How does a small protein hold a surface that is part grease and part charge? The site on our target, a DUF5606 domain-containing protein from Bacteroidia bacterium, mixes nonpolar side chains with acids, bases and exposed backbone. A binder must cover the nonpolar parts while giving the polar groups partners that make up for the water they lose.

Here is the target: MELKEVYTVVGKPGLYRYVANAPHGIIMESLLDKKRLRVDMSANVSTLAEIAIYTSEGEFPLWKVLNAMRTYQKEIYAIGKTTTKQEVVDLFAKIVPNYDTERVYESNMRKVMKWYTILSDNGMDDFTTESRDEGKDAKADRQESPNE

And here is our starting design, a 72-residue minibinder: SLFSLFKNPYEALYYARKLVREGRSEELARRILRDAGYSEEVVERTVRIYKGGERKQIDETPEEIERRAAAQ

Backbone model:
């Protein structure tokens, strides 16, 4: 399972995988609790492969953040209700030292740390997804003709 | 159709956004989105928003992305 196959839905906790098409939408399954969720085309759904964190040097792709989190796995798994804002922010600063303090909130940090635990629990340990999709690129290029 | 390259509309949306962010064919991105069933409003907004080359931030809505793109 690659990050481009993992989805987040704004307003919903957890992460999802695609299951099937359905009339007027798709069926997804939660990686947390295996419950199914039906979403339509208007839902705010994104793959994790298209998400980034802002830094002082521009955007930093989420997959790089997740890979860096592997060094701090014990600390990330320990995050919970009693963990203070300062403790979360201090840990995140070790992972992404130059994060944009005006754009990246503690709630974003906690969310990515939670995503890391979900992905790790589902057996992911390399989050790299920067490779070009040469198969789709080649097929798309051949199908630029107007017809058909 | 170009949608046959994709398992579902959200995979198509991701790829179209990627094409636009990378400065590749905007027309191909539009065709992919139309074939996936997105409205013309969504098609044109997607191209407009992602031309700046930036990915989404966590939990951004299309409206939020549009506002920050317009502020630049």
């Amino acid at each position: 399972m690659e990050l481009k196959e993992v989805y987040t839905v704004v307003g919903k906790p957890g992460l999802y995988r695609y299951v099937a098409n359905a009339p007027h939408g798709i069926i997804m399954e939660s990686l947390l609790d295996k419950k199914r969720l039906r979403v339509d085309m208007s839902a705010n759904v994104s793959t994790l492969a298209e998400i980034a964190i802002y830094t002082s040097e521009g955007e930093f792709p989420l997959w790089k953040v997740l890979n860096a989190m592997r060094t701090y796995q014990k600390e990330i798994y320990a995050i919970g209700k009693t963990t203070t804002k300062q403790e979360v922010v201090d840990l995140f600063a070790k992972i992404v030292p130059n994060y944009d303090t005006e754009r990246v909130y503690e709630s974003n940090m906690r969310k990515v740390m939670k995503w890391y635990t979900i992905l790790s629990d589902n057996g992911m340990d390399d989050f790299t997804t920067e490779s070009r999709d040469e198969g789709k690129d080649a097929k798309a290029d051949r199908q630029e003709s107007p017809n058909e | 159709s170009l949608f046959s390259l994709f398992k579902n509309p959200y995979e198509a949306l991701y790829y179209a956004r990627k094409l636009v962010r990378e400065g590749r064919s905007e027309e191909l991105a539009r065709r992919i989105l139309r074939d996936a069933g997105y409205s013309e409003e969504v098609v044109e907004r997607t191209v407009r928003i992602y031309k700046g080359g930036e990915r989404k931030q966590i939990d951004e809505t299309p409206e939020e992305i549009e506002r920050r793109a317009a502020a630049q």

Nothing here is measured in a lab: the structures are computed, and every effect is judged from a prediction model's assessment of the interface. Each mutant carries substitutions in the binder and is compared with the running best, initially the starting design.

## Tyrosine at position 56

We begin with K56Y, and predicted affinity worsens. The binder's Lys56, in a loop, hydrogen-bonds to the target's Asn44 and Ser46 and pairs its backbone with Glu50 and Ala52. Tyrosine rests against Ser46, but of those bonds keeps only the one to Ala52. Next door, binder Arg55 loses its salt bridge to target Glu59, so the bulky ring may be unsettling the loop.

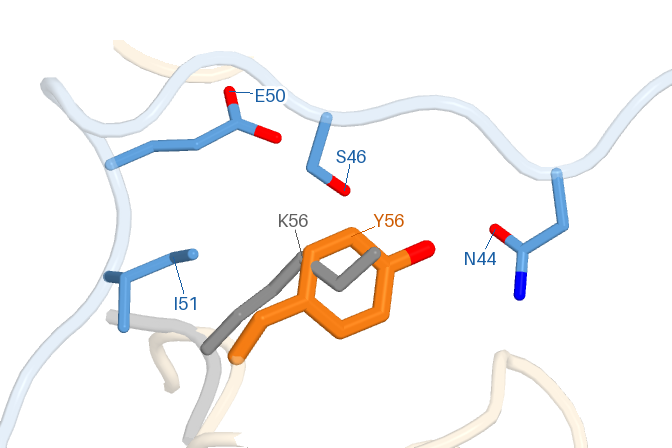
K56Y near Asn44, Ser46, Glu50 and Ile51, with the old side chain gray, the new one orange and target residues blue. Only one of the repeated predictions is pictured each time, with dashes for its possible hydrogen bonds; the description keeps to bonds found in a majority of the models.

## Positions 10, 14, 58 and 68

From what the model says, Y10P+Y14W+I58K+R68I likely diminishes binding greatly. The binder's Tyr10 lay among the target's Tyr7, Ile26, Met41 and Val45, its Ile58 among Ile53, Asn108, Val112 and Trp115, and its Arg68 bonded to Tyr54. None of their replacements holds a steady contact. The binder sits differently, with Trp14 against target Met41. Proline in a helix and charge in a greasy pocket are both plausible culprits, but we cannot separate them.

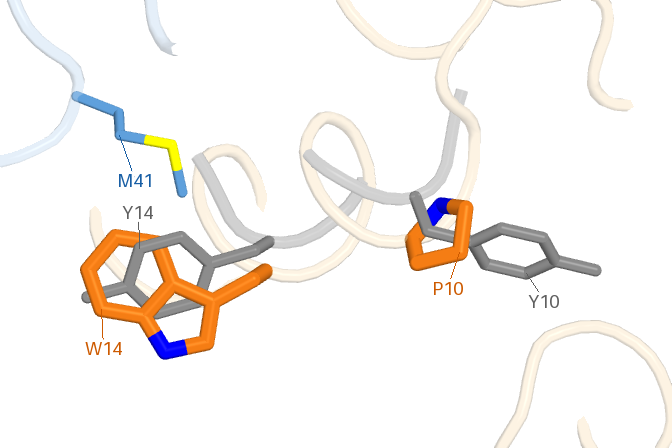
Y10P and Y14W near target Met41, with the old binder laid onto the new pose.

## Isoleucine at position 28

With L28I, the running best is predicted to be roughly matched. Leu28, in the binder's second helix, leans on the target's Ala140 and Glu144. Isoleucine does likewise and also reaches Gln143. This spot seems to accept either shape of aliphatic side chain.

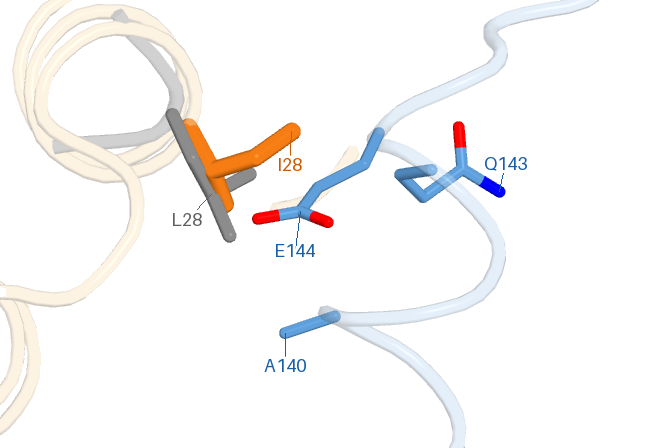
L28I beside the target's Ala140, Gln143 and Glu144.

## Positions 10, 22, 57 and 59

The Y10F+E22Y+Q57S+D59L form is expected to grip the target less tightly. Phe10 stays in the nonpolar patch but, lacking a hydroxyl, gives up the hydrogen bonds to the backbone of target Asp40 and Ala43. Leu59 trades aspartate's salt bridge with target Lys111 for packing against Asn108 and Trp115. Ser57 still touches target Tyr54, and Tyr22 finds no lasting partner. The lost polar pairings may be the cost, though no substitution is tested alone.

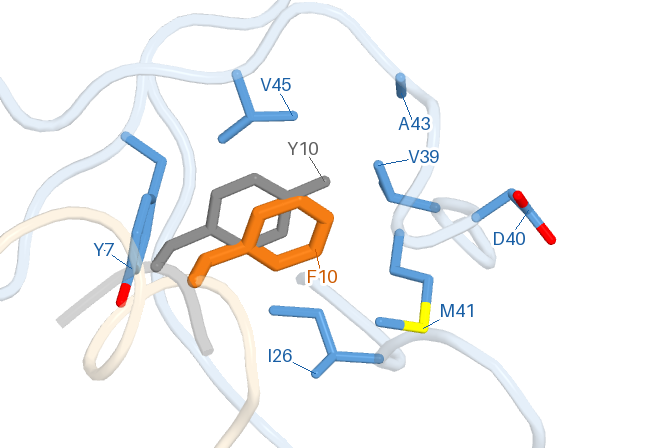
Y10F among the target's Tyr7, Ile26, Val39, Asp40, Met41, Ala43 and Val45.

## Positions 5, 28, 31 and 36

Next comes L5N+L28K+R31T+A36I, and computed affinity drops. The binder's Leu5 and Leu28 both covered target Ala140; Asn5 now makes no stable contact, and Lys28 only grazes Glu144. Positions 31 and 36 were marginal already. Binder Leu2 and Phe6 also let go, suggesting that the combination loosens the hold on this target helix.

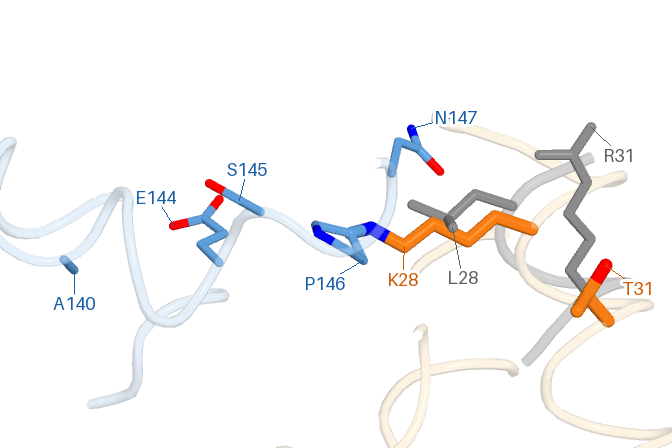
L28K and R31T near the target's Ala140, Glu144, Ser145, Pro146 and Asn147.

## Positions 28, 38, 56 and 57

The model suggests that L28R+Y38F+K56R+Q57P has little effect on binding. Arg28 keeps contact with target Ala140 and adds a salt bridge to Asp141. Phe38 still meets target Met41, Arg56 preserves lysine's hydrogen bonds, and Pro57 still lies against Tyr54. Each replacement largely does its predecessor's job, although gains and losses could be cancelling.

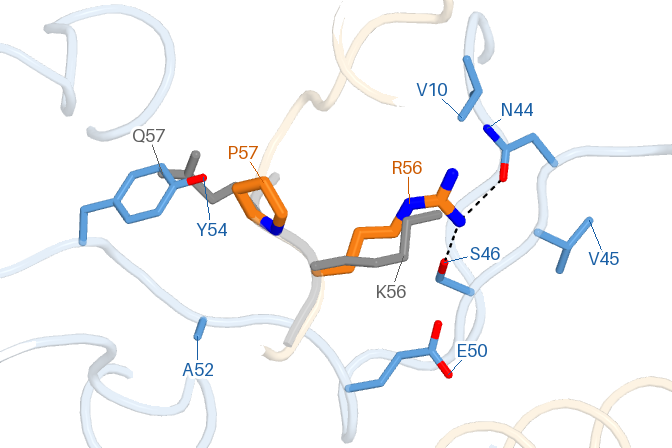
K56R and Q57P near the target's Asn44, Ser46, Glu50, Ala52 and Tyr54.

## Proline at position 56

Make K56P, and the running best is predicted to be outperformed. Proline gives up lysine's hydrogen bonds to target Asn44 and Ser46 and its backbone bond to Glu50. It nestles against Glu50 instead and keeps the backbone bond to Ala52. Tyrosine lost those same bonds, so their loss alone cannot explain its result. Proline restricts the backbone, and may hold the loop in a shape that suits the target. We carry K56P forward.

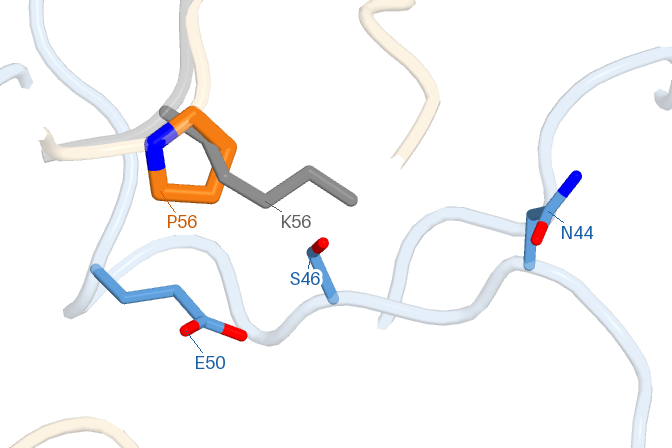
K56P beside the target's Asn44, Ser46 and Glu50.

## Aspartate at position 22

The E22D form should grip about as tightly, by prediction. Neither acid, here in the binder's first helix, makes a persistent contact with the target, so shortening the side chain presumably changes little.

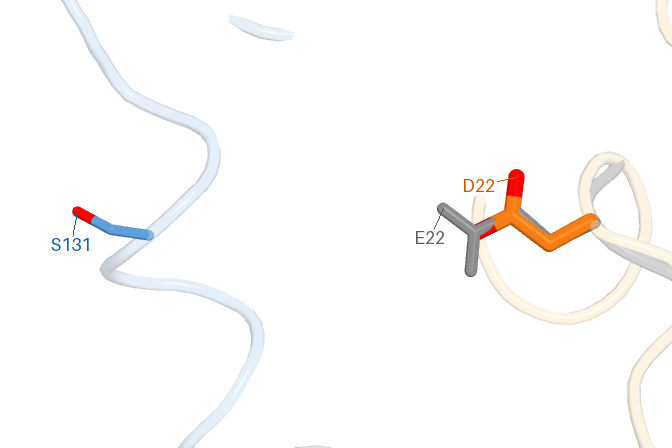
E22D with target Ser131.

## Lysine at position 1

For S1K, modelled affinity is maintained. The binder's first residue only brushes the target, at Asn147 as serine and at Gln143 as lysine. The added charge finds no steady partner.

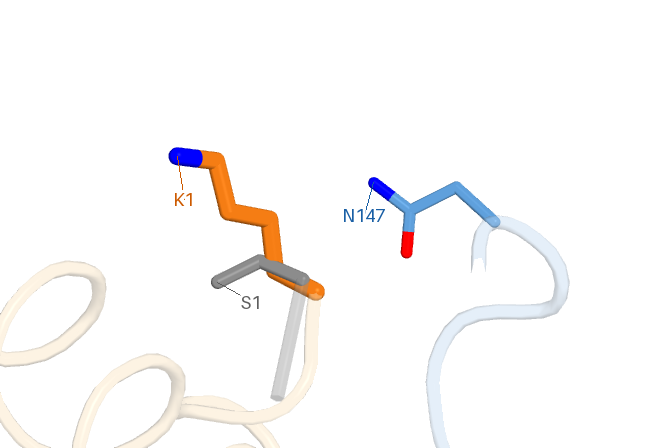
S1K near target Asn147.

## Phenylalanine at position 57

According to the model, Q57F likely leaves binding about where it is. The binder's Gln57 lies against target Tyr54 and hydrogen-bonds to its backbone. Phenylalanine cannot make that bond, but packs against both Ala52 and Tyr54, perhaps an even exchange.

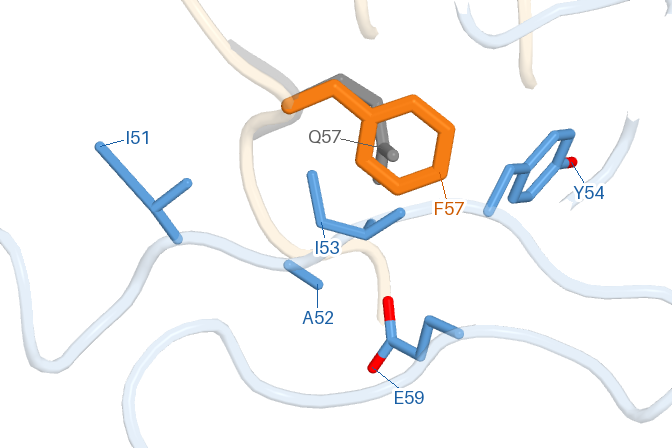
Q57F near the target's Ile51, Ala52, Ile53, Tyr54 and Glu59.

## Glutamate at position 6

With F6E, we predict a tie with the running best. Phe6, in the binder's opening loop, rests on target Lys136. You might expect glutamate to pair with that lysine, but it settles on nothing, and binder Glu11 loses its own salt bridge there. New backbone bonds to target Asn21 and Asn44 may compensate, or the Lys136 contacts may simply matter little.

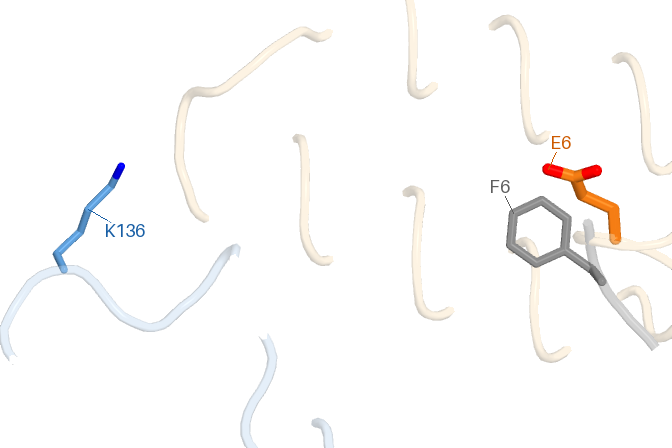
F6E beside target Lys136.

## Tryptophan at position 38

The Y38W form is predicted to hold the target more tightly. This binder loop residue lies against target Met41 both before and after. A broader ring could cover the methionine more fully, and sulfur sits well against aromatic faces. That is an inference, since the contacts show no new partner and some nearby packing is lost. Y38W joins K56P in the running best.

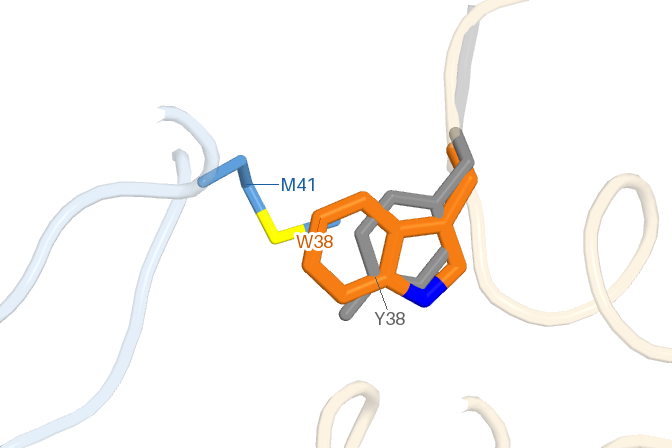
Y38W against target Met41.

## Positions 14, 54, 57 and 62

Now Y14I+E54L+Q57S+P62E, for which predicted affinity improves. In the binder's first helix, Ile14 keeps tyrosine's contacts with target Thr47 and Glu50 and exchanges Ala49 for Ser46. Leu54 gives up a hydrogen bond to target Tyr54, but removes an acid that sat close to target Glu59. Ser57 retains a bond to the backbone of target Ala52, while position 62 still only skims Asn44.

Relief of charge repulsion is an attractive explanation, but nothing isolates it. All four substitutions enter the running best.

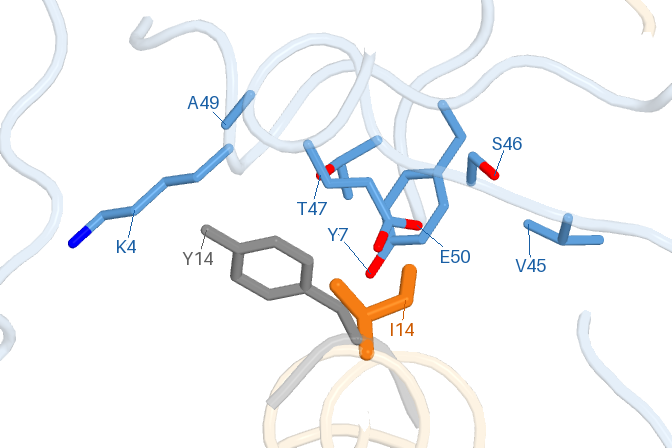
Y14I near the target's Tyr7, Val45, Ser46, Thr47, Ala49 and Glu50.

## Glutamine at position 1

The model indicates that S1Q probably makes no real difference to binding. Neither serine nor glutamine keeps hold of the target. As with lysine, this end of the binder appears to contribute little.

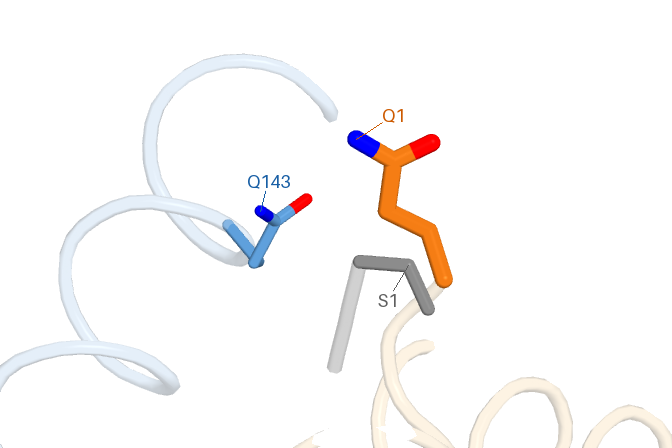
S1Q near target Gln143.

## Methionine at position 57

If we introduce S57M, the running best is again expected to be matched. Methionine drops serine's bond to the backbone of target Ala52 and spreads over Ala52, Ile53, Tyr54 and Glu59. Meanwhile, its binder neighbours Arg55, Ile58 and Asp59 each shed some contact. Touching more of the target at one position need not improve the whole.

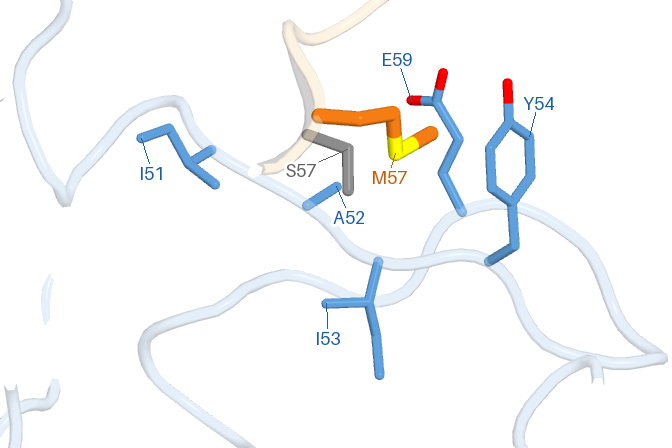
S57M near the target's Ile51, Ala52, Ile53, Tyr54 and Glu59.

## Methionine at position 17

The R17M form has a weaker predicted grip. From the binder's first helix, Arg17 forms a salt bridge with target Glu50 and a hydrogen bond to the backbone of Val45. Methionine offers length without charge or a side-chain hydrogen-bond donor, and hardly reaches Glu50. With only one substitution, this is good reason to think arginine's polar tip matters.

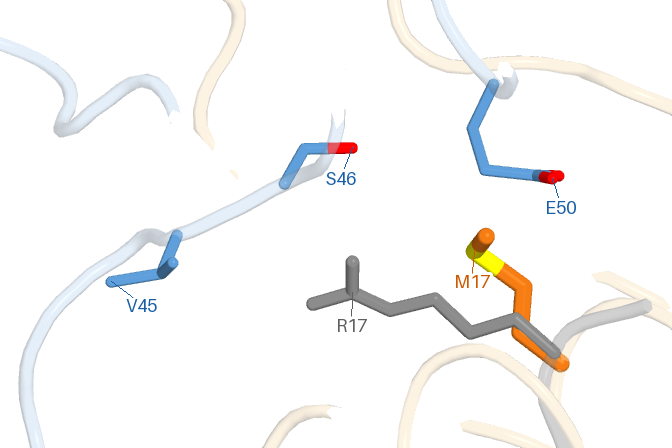
R17M near the target's Val45, Ser46 and Glu50.

## What this target wants

The best design overall carries Y14I+Y38W+E54L+K56P+Q57S+P62E. It is predicted to bind far better than the starting design, and its interface is modelled with confidence.

Here is its sequence: SLFSLFKNPYEALIYARKLVREGRSEELARRILRDAGWSEEVVERTVRIYKGGLRPSIDETEEEIERRAAAQ

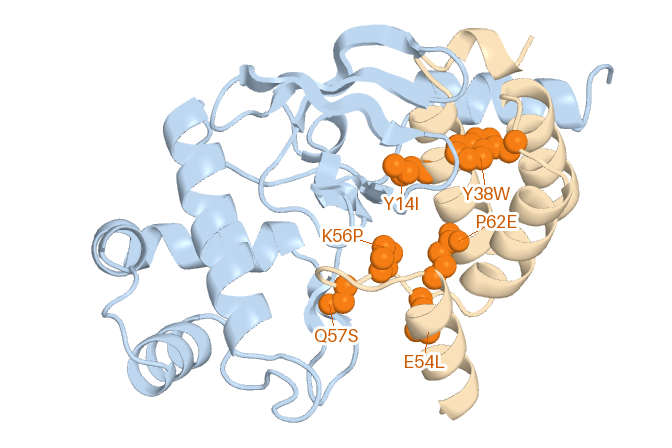
The whole final complex, with the target pale blue, the binder pale orange and side chains that differ from the start as orange spheres.

The predictions favor keeping nonpolar anchors at binder positions 10 and 58. Tyr10 sits against the target's Ile26 and Val45 while bonding to nearby backbone, and Ile58 fits among Ile53, Val112 and Trp115. Binder Asp59, paired with target Lys111, also looks worth keeping, though all three were changed only in combinations.

The clearest evidence comes from single substitutions. These favor proline at binder position 56, tryptophan at 38 over target Met41, and arginine at 17 facing target Glu50. More tentatively, the predictions favor isoleucine at 14, an uncharged residue at 54 near target Glu59, and continued cover of target Ala140 from position 28. Binder positions 1, 6, 22 and 57 tolerate the single changes tried.

What the predictions suggest avoiding is tyrosine's bulky ring at 56, stripping the charge from 17, and replacing the anchors with proline or a charged side chain. They favor a binder that covers the greasy patches while still answering the polar groups around them.